The starting design is a 112-residue nanobody directed at a reactive intermediate/imine deaminase from Actinomycetota. All structures here are computed, and each effect reflects how favorable a modelled interface looks, not a measurement.

Target sequence: MAEFITEGPGVPPAAGPYSAGVVSGDLCFLSGQIALDPDGAGLVGATTAEQIRQALRNLFAVAAAGGFAANEVVLINVLLTDVGDFPVVNDAYAAELPDGHRPARMTFQAAALPLGAKVEVQGFARHA

Starting nanobody: EVQLVESGGGLVQAGGSLRLSCVASGINISDHLMAWYRQPPGNERDWVATIYDDTTRYADSVKGRFTVSRDNAKNTLYLQMNSLEPEDTATYYCWDPYNNIWGQGTLVTVSS

Co-folded model of the target and the binder:
Amino acid sequence: MAEFITEGPGVPPAAGPYSAGVVSGDLCFLSGQIALDPDGAGLVGATTAEQIRQALRNLFAVAAAGGFAANEVVLINVLLTDVGDFPVVNDAYAAELPDGHRPARMTFQAAALPLGAKVEVQGFARHA
Amino acid sequence: EVQLVESGGGLVQAGGSLRLSCVASGINISDHLMAWYRQPPGNERDWVATIYDDTTRYADSVKGRFTVSRDNAKNTLYLQMNSLEPEDTATYYCWDPYNNIWGQGTLVTVSS
């Protein structure tokens, strides 16, 4: 019995035929998030570090809309358009995580991301 | 240390109103998405309302009757509950999903 998350405070409008997240039992599948302004404007932030901050906030807002706390997000994939941004991305990423929370992660370079975004994050949550 | 403390619950007759408060310490609520949940007797916790910045969202069962708000200067989250019904009887909790912190709850009993 799946619940589709399509809106909520801090959840950017969908840009295509997908849900921002899907809840199935104790699991939540979180769609990729770029640094979209939750109010529907364009991208927030000029740098990759600024963008990952907003993208993570969007990801956590979707999790919260599904009833999942930020420390219940146990996997975060990070897609970059320039892998040379790895150090600045890691600093901003760490600062946006709850204290002591370190999800599993995959990071790789994509040829491009939607709307010319510099970073996209995708996640998976589960209830403890 | 993050703490959330709810207050304002009590016994009220159907049709009445109550205002719940959730005082936060250890966080600045202006930076956080905050939510109200309720747990009716013998049931699971149900989502009631969420606020982040100026955006709010409500469960269908309370829409038009309940209003979530906050006072950033007092670091306090509010839930104004109007036109209360017996089905609104529950322990009400505030929740900070970012830190995964719940308050202790405040009991609201709505009598017919």
């Amino acid at each position: 019995m799946a619940e589709f998350i399509t809106e909520g405070p801090g959840v950017p409008p969908a840009a295509g035929p997908y849900s921002a997240g899907v809840v199935s039992g104790d699991l939540c599948f979180l769609s990729g998030q770029i640094a979209l302004d939750p109010d529907g404007a364009g991208l927030v932030g000029a740098t990759t570090a600024e963008q990952i901050r907003q993208a993570l906030r969007n990801l956590f807002a979707v999790a919260a809309a599904g009833g999942f706390a930020a420390n219940e997000v146990v996997l975060i994939n990070v897609l970059l358009t320039d892998v040379g941004d790895f150090p600045v991305v890691n600093d901003a990423y760490a600062a946006e995580l709850p204290d002591g929370h370190r999800p599993a992660r995959m990071t790789f370079q994509a040829a491009a991301l939607p709307l010319g975004a510099k970073v996209e994050v995708q996640g998976f949550a589960r209830h403890a | 240390e993050v703490q959330l403390v709810e207050s304002g619950g009590g016994l009220v007759q159907a049709g009445g109103s109550l205002r719940l408060s959730c005082v936060a310490s250890g966080i600045n609520i202006s930076d956080h998405l905050m939510a109200w949940y309720r747990q009716p007797p013998g049931n699971e916790r149900d989502w009631v309302a969420t606020i982040y910045d100026d955006t709010t969202r409500y469960a269908d069962s309370v829409k038009g009757r309940f209003t979530v708000s906050r006072d950033n200067a007092k670091n306090t989250l509010y839930l104004q509950m109007n036109s209360l019904e017996p089905e609104d009887t529950a322990t009400y909790y505030c929740w900070d999903p970012y830190n995964n912190i719940w308050g202790q709850g405040t009991l609201v009993t709505v009598s017919s």

Residues are numbered sequentially along each chain, without an antibody numbering scheme. The nanobody's CDR2 residues T50, Y52, T55 and R57 gather around P9 in a target loop, and L33 of CDR1 rests on A61 and A64 in a target helix. From CDR3, W95, P97, Y98 and N100 cover the target surface from F60 to N71 and from E96 to P98. Each variant is compared with the parent sequence, the best design up to that point.

## Variant 1: Y52D

Nanobody Y52 lies against target P9 and G10. Replacing it with aspartate reduces predicted binding. D52 reaches only P9, and a short, negatively charged side chain probably covers this nonpolar stretch of loop less well.

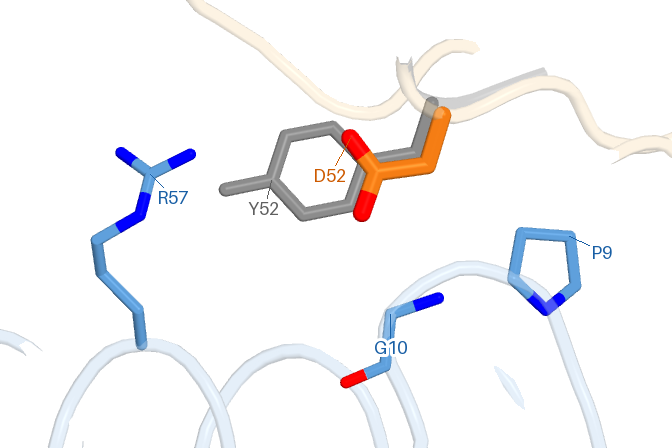
Y52D is shown with target P9, G10 and R57, with the old side chain in gray, the new one in orange and target residues in blue. Each close-up shows one of several predicted models, with close polar atoms joined by dashes; a bond that most other predictions lack is treated as absent in the text.

## Variant 2: Y98L

Nanobody Y98 contacts target F60, E96 and P98 and hydrogen-bonds to the backbone of E96 and L97. Leucine here is predicted to be strongly deleterious, and the variant has no reliable modelled placement. Leucine remains hydrophobic but lacks both the ring and the hydroxyl, so either loss could be responsible.

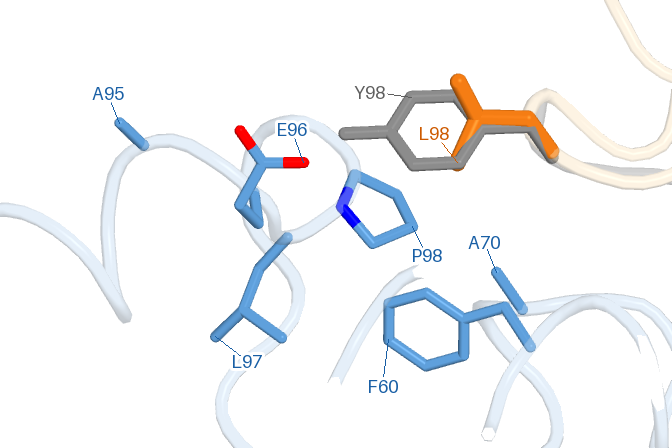
Y98L is shown with target F60, A70 and A95 through P98.

## Variant 3: Y52K and Y98F

Two nanobody tyrosines change together: Y52, beside target P9 and G10, and Y98, beside F60 and E96 through P98. Predicted binding is improved, and this variant becomes the parent sequence.

K52 retains both loop contacts, plausibly through its long aliphatic stem. F98 gives up the hydrogen bonds but contacts target F60, A70, E96, L97 and P98, suggesting that the ring matters more than the hydroxyl in this largely nonpolar site. The gain cannot be assigned to either mutation alone.

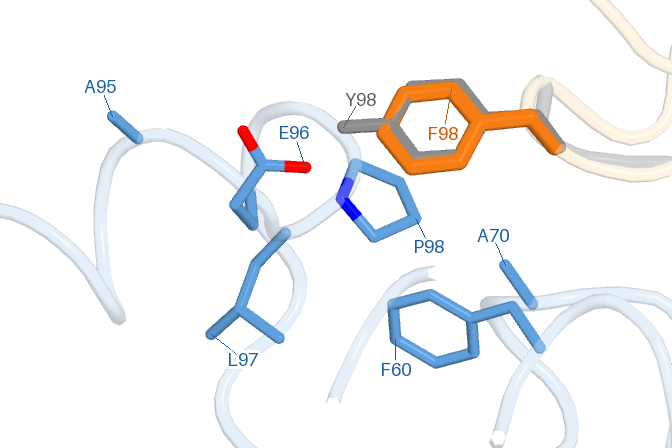
Y98F is shown with target F60, A70 and A95 through P98.

## Variant 4: R57P

In the parent sequence, nanobody R57 touches only target P9. Proline in its place gives a much poorer predicted binder. P57 still meets P9, and nanobody L33 now does too, so the contacts do not explain the loss. Proline may strain the backbone at the end of CDR2.

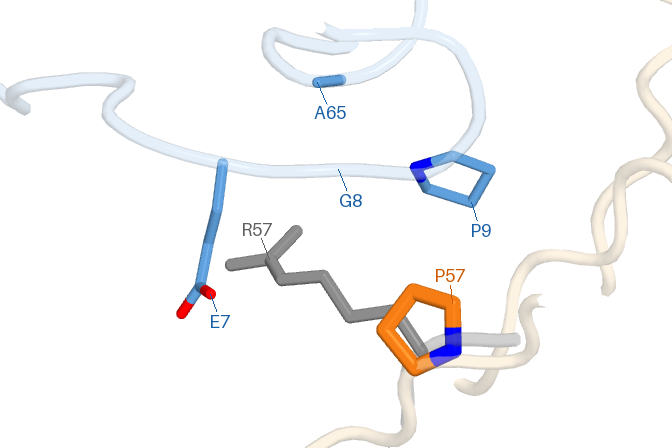
R57P is shown with target E7, G8, P9 and A65.

## Variant 5: T50Q and W95H

Nanobody T50 contacts target P9, while W95 lies across the loop formed by G67, F68 and A69. Together, the mutations sharply reduce predicted binding, leaving the arrangement of the complex uncertain. Histidine offers less flat surface than tryptophan, and glutamine may crowd P9, but their effects are not separated.

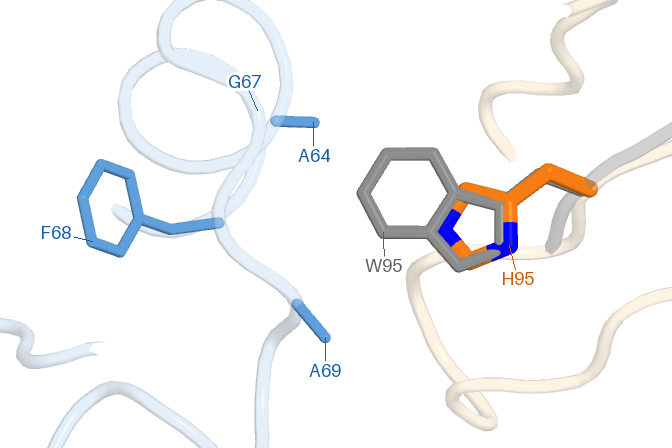
W95H is shown with target A64, G67, F68 and A69, with the variant laid onto the earlier design's pose.

## Variant 6: F98I

The ring of nanobody F98 sits among target F60, A70, E96, L97 and P98. Isoleucine is expected to hurt binding. The nanobody adopts a different pose, in which I98 touches target P9 instead. As with leucine, a branched aliphatic side chain appears unable to replace the aromatic ring.

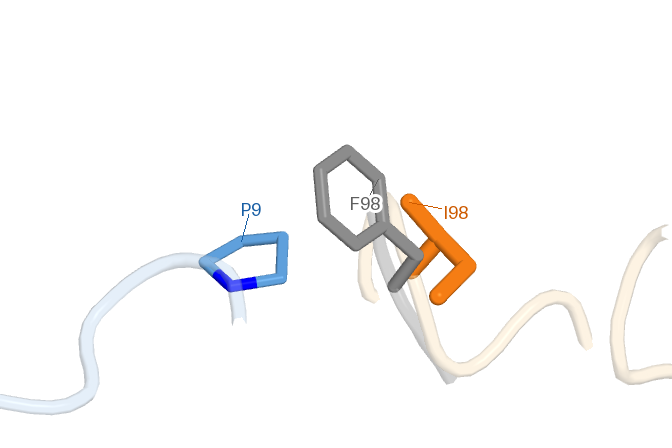
F98I is shown with target P9, with the old binder laid onto the new pose.

## Variant 7: P97Y and F98M

Nanobody P97 rests on target A64 and shares a backbone hydrogen bond with A70, next to F98 in its site by target F60. The double mutation is predicted to be highly deleterious, and no dependable pose emerges. Added bulk at 97, a less constrained backbone and loss of the ring at 98 could each contribute.

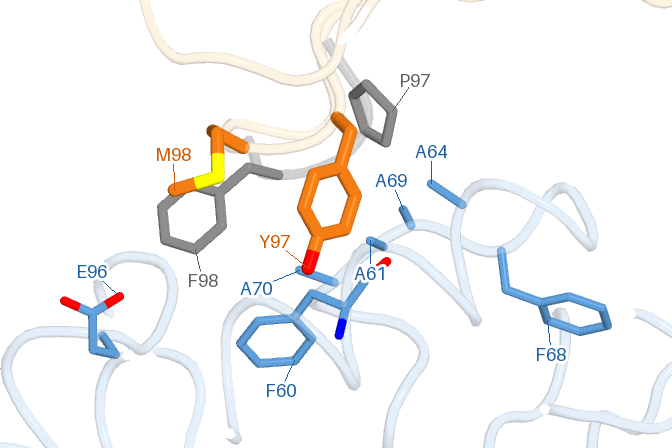
P97Y and F98M are shown with target F60, A61, A64, F68, A69, A70 and E96, with the variant laid onto the earlier design's pose.

## Variant 8: R57L

Nanobody R57, whose only target contact is P9, changes to leucine. The result is a better predicted binder and the new parent sequence. L57 keeps P9 and adds contact with target E7. Leucine likely supplies a compact nonpolar surface for this loop without the backbone restriction of proline, and the positive charge seems dispensable despite the nearby glutamate.

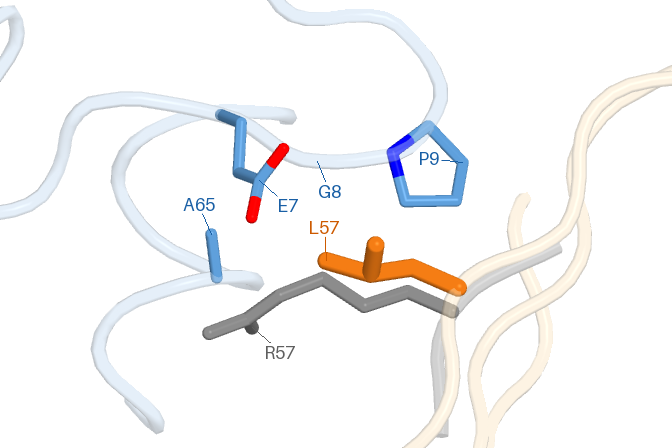
R57L is shown with target E7, G8, P9 and A65.

## Variant 9: L33E and T50P

Nanobody L33 covers target A61 and A64, and T50 adjoins P9. Predicted binding falls steeply with this pair, and the model cannot place the nanobody with confidence. Glutamate would press a charge against two methyl groups, while proline could disturb the strand leading into CDR2. Either might be enough.

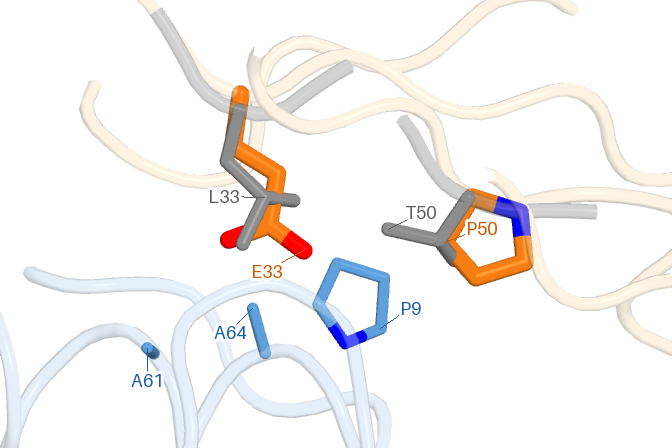
L33E and T50P are shown with target P9, A61 and A64.

## Variant 10: N100Y

Nanobody N100 contacts target A69 and N71 and hydrogen-bonds to N71. Tyrosine is expected to hurt binding severely. The pose becomes uncertain, possibly because a large ring cannot reproduce the close polar pairing of the two asparagines.

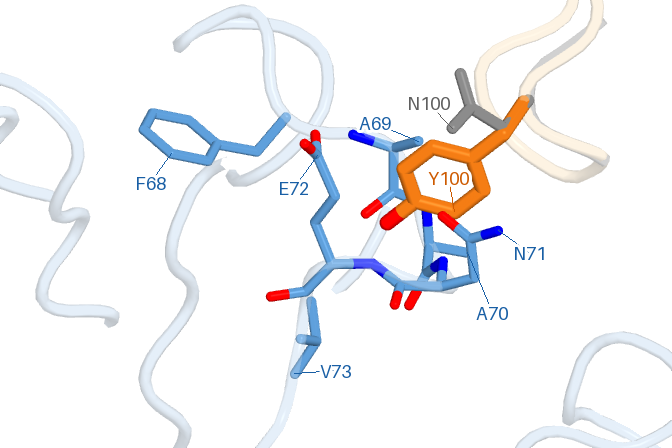
N100Y is shown with target F68 through V73, with the variant laid onto the earlier design's pose.

## Variant 11: P97I and F98Y

These mutations alter nanobody P97, which meets target A64 and A70, and restore the original tyrosine in the site by F60. The variant is a far poorer predicted binder, with no well-defined placement. Because the starting design accommodates Y98, suspicion falls on the loss of proline, although this pair does not isolate it.

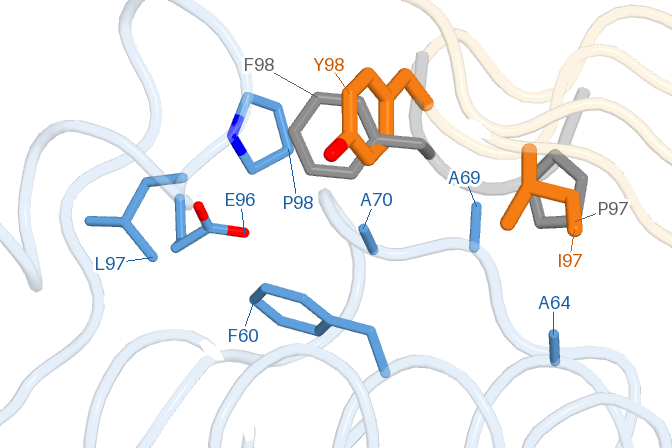
F98Y and P97I are shown with target F60, A64, A69, A70 and E96 through P98.

## Variant 12: N100Q

Nanobody N100, the hydrogen-bond partner of target N71, is lengthened by one methylene group. Predicted binding is greatly reduced, and the complex has no trustworthy pose. Since glutamine retains the amide, this result and N100Y together suggest that side-chain reach matters, and that polarity alone is insufficient.

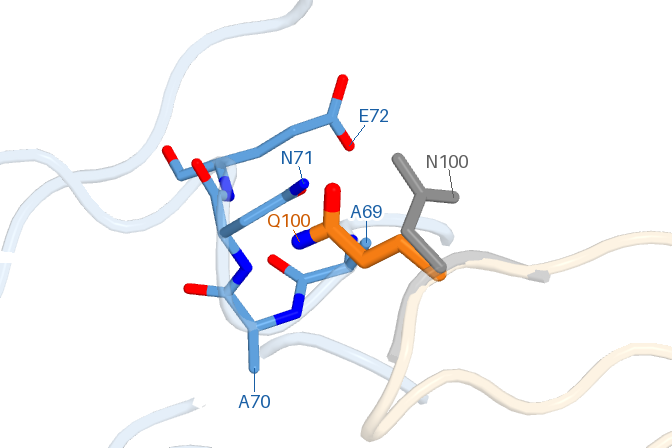
N100Q is shown with target A69 through E72, with the variant laid onto the earlier design's pose.

## Variant 13: L33M and T50G

Nanobody L33, on target A61 and A64, becomes methionine, and T50, beside P9, loses its side chain. The combination is predicted to be strongly deleterious and yields no reliable pose. Glycine may leave a gap by P9, and flexible methionine may fit the helix less snugly. Every variant altering T50 so far fares badly, but each carries a second mutation.

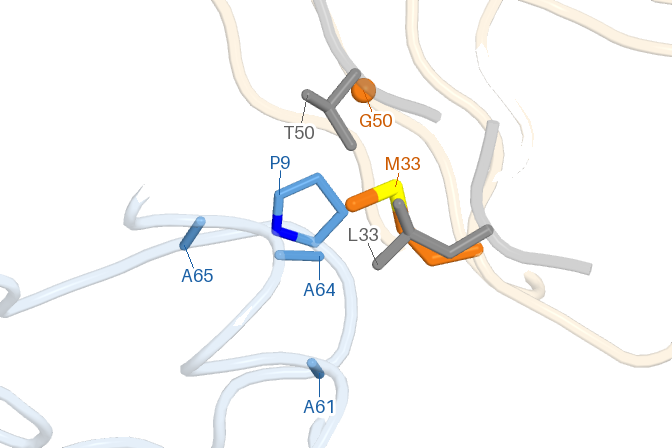
L33M and T50G are shown with target P9, A61, A64 and A65.

## Variant 14: P97H

Nanobody P97, with its contact to target A64 and backbone hydrogen bond to A70, now changes alone. Histidine reduces predicted binding by a large margin.

H97 keeps that bond, contacts target F60, A64, A69 and A70, and adds hydrogen bonds to the backbone of F60, F68 and A70. Elsewhere, however, nanobody L33 loses target A61, L57 loses E7 and F98 loses F60. The larger residue apparently gains local contacts by displacing its neighbors, and it may also sacrifice the loop shape that proline imposes.

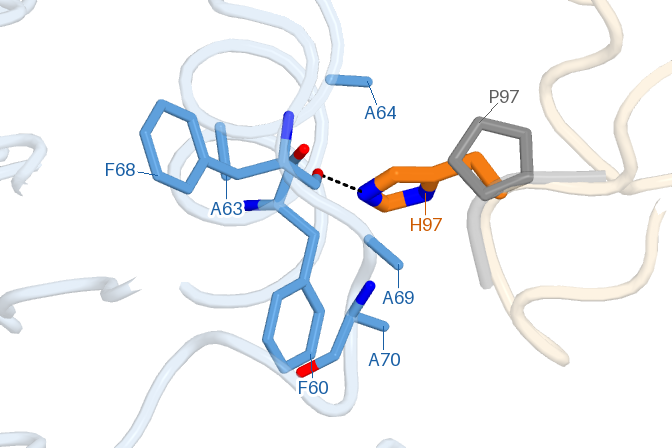
P97H is shown with target F60, A63, A64, F68, A69 and A70.

## Variant 15: L33I

Nanobody L33, against target A61 and A64, changes to its isomer isoleucine. This mutation is predicted to be beneficial and enters the parent sequence. I33 touches the same two alanines, while nanobody K52 loses target G10, so the contacts do not account for the gain. Branching closer to the backbone may suit the shallow helix surface better.

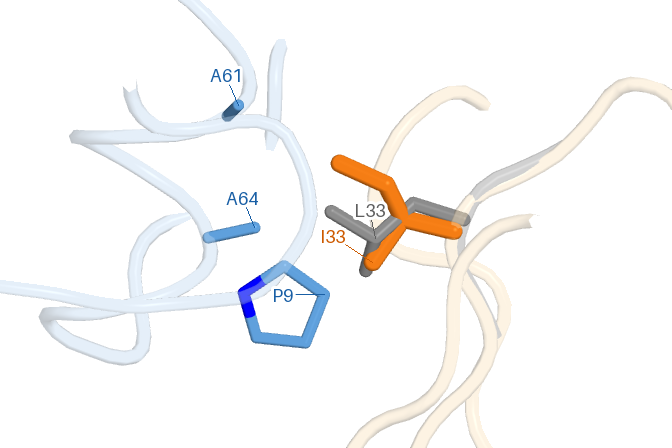
L33I is shown with target P9, A61 and A64.

## Variant 16: F98S

Serine replaces nanobody F98, which contacts target F60, A70 and E96 through P98. It is expected to hurt binding substantially, and the nanobody's position is no longer well determined. A small polar side chain would leave this site mostly empty, consistent with a preference for an aromatic ring.

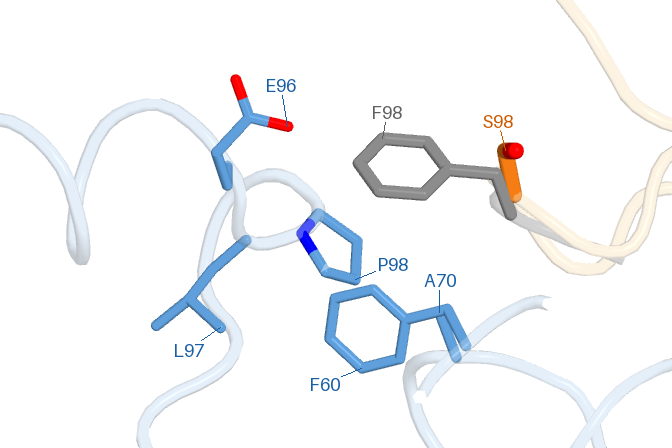
F98S is shown with target F60, A70 and E96 through P98, with the variant laid onto the earlier design's pose.

## Variant 17: D54S

Nanobody D54 lies in CDR2 but makes no consistent contact with the target. With serine, predicted binding is essentially unchanged, and the parent sequence keeps D54. S54 likewise has no steady target partner, which probably explains why removing the charge matters little.

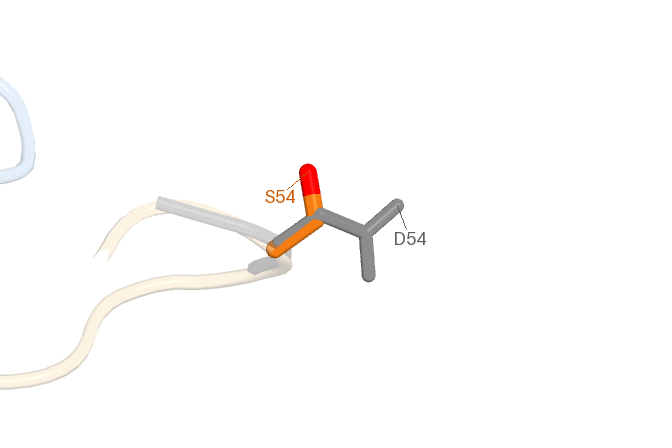
D54S is shown with no target residue close enough to be drawn.

## Final design and the preferences of the target

The best design is variant 15, which carries L33I, Y52K, R57L and Y98F. It is a much better predicted binder than the starting design, and its interface is modelled with confidence.

Final nanobody: EVQLVESGGGLVQAGGSLRLSCVASGINISDHIMAWYRQPPGNERDWVATIKDDTTLYADSVKGRFTVSRDNAKNTLYLQMNSLEPEDTATYYCWDPFNNIWGQGTLVTVSS

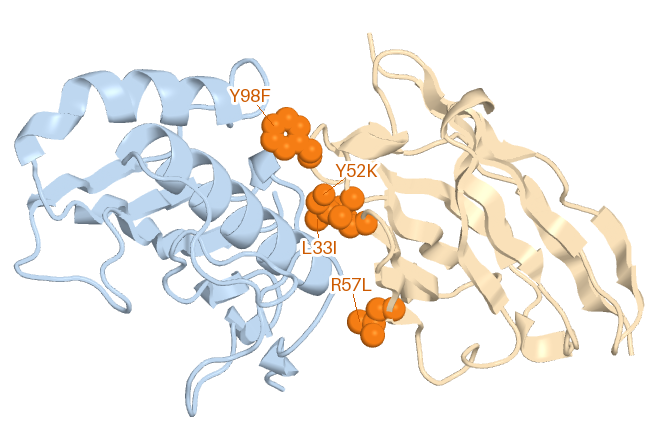
The final complex is shown with the target in pale blue, the nanobody in pale orange and the side chains that differ from the start as orange spheres.

The predictions favor a mostly nonpolar interface anchored by CDR3. Nanobody position 98 calls for an aromatic ring among target F60, A70 and E96 through P98, with phenylalanine in the best design. Position 97 favors compact proline against target A64, and position 100 favors asparagine paired with target N71. W95 covers target G67 through A69 and is best retained, although it is varied only alongside T50.

Outside CDR3, the predictions favor isoleucine at 33 on the alanines of the target helix and leucine at 57 against target E7 and P9. T50, K52 and T55 complete the surface around P9, though the separate contribution of each is unresolved, while position 54 tolerates aspartate or serine.

The changes to avoid are aliphatic or small residues at 98, bulkier residues at 97 or 100, proline at 57 and aspartate at 52. Extra hydrogen bonds are not expected to help when they come at the cost of the surrounding nonpolar fit.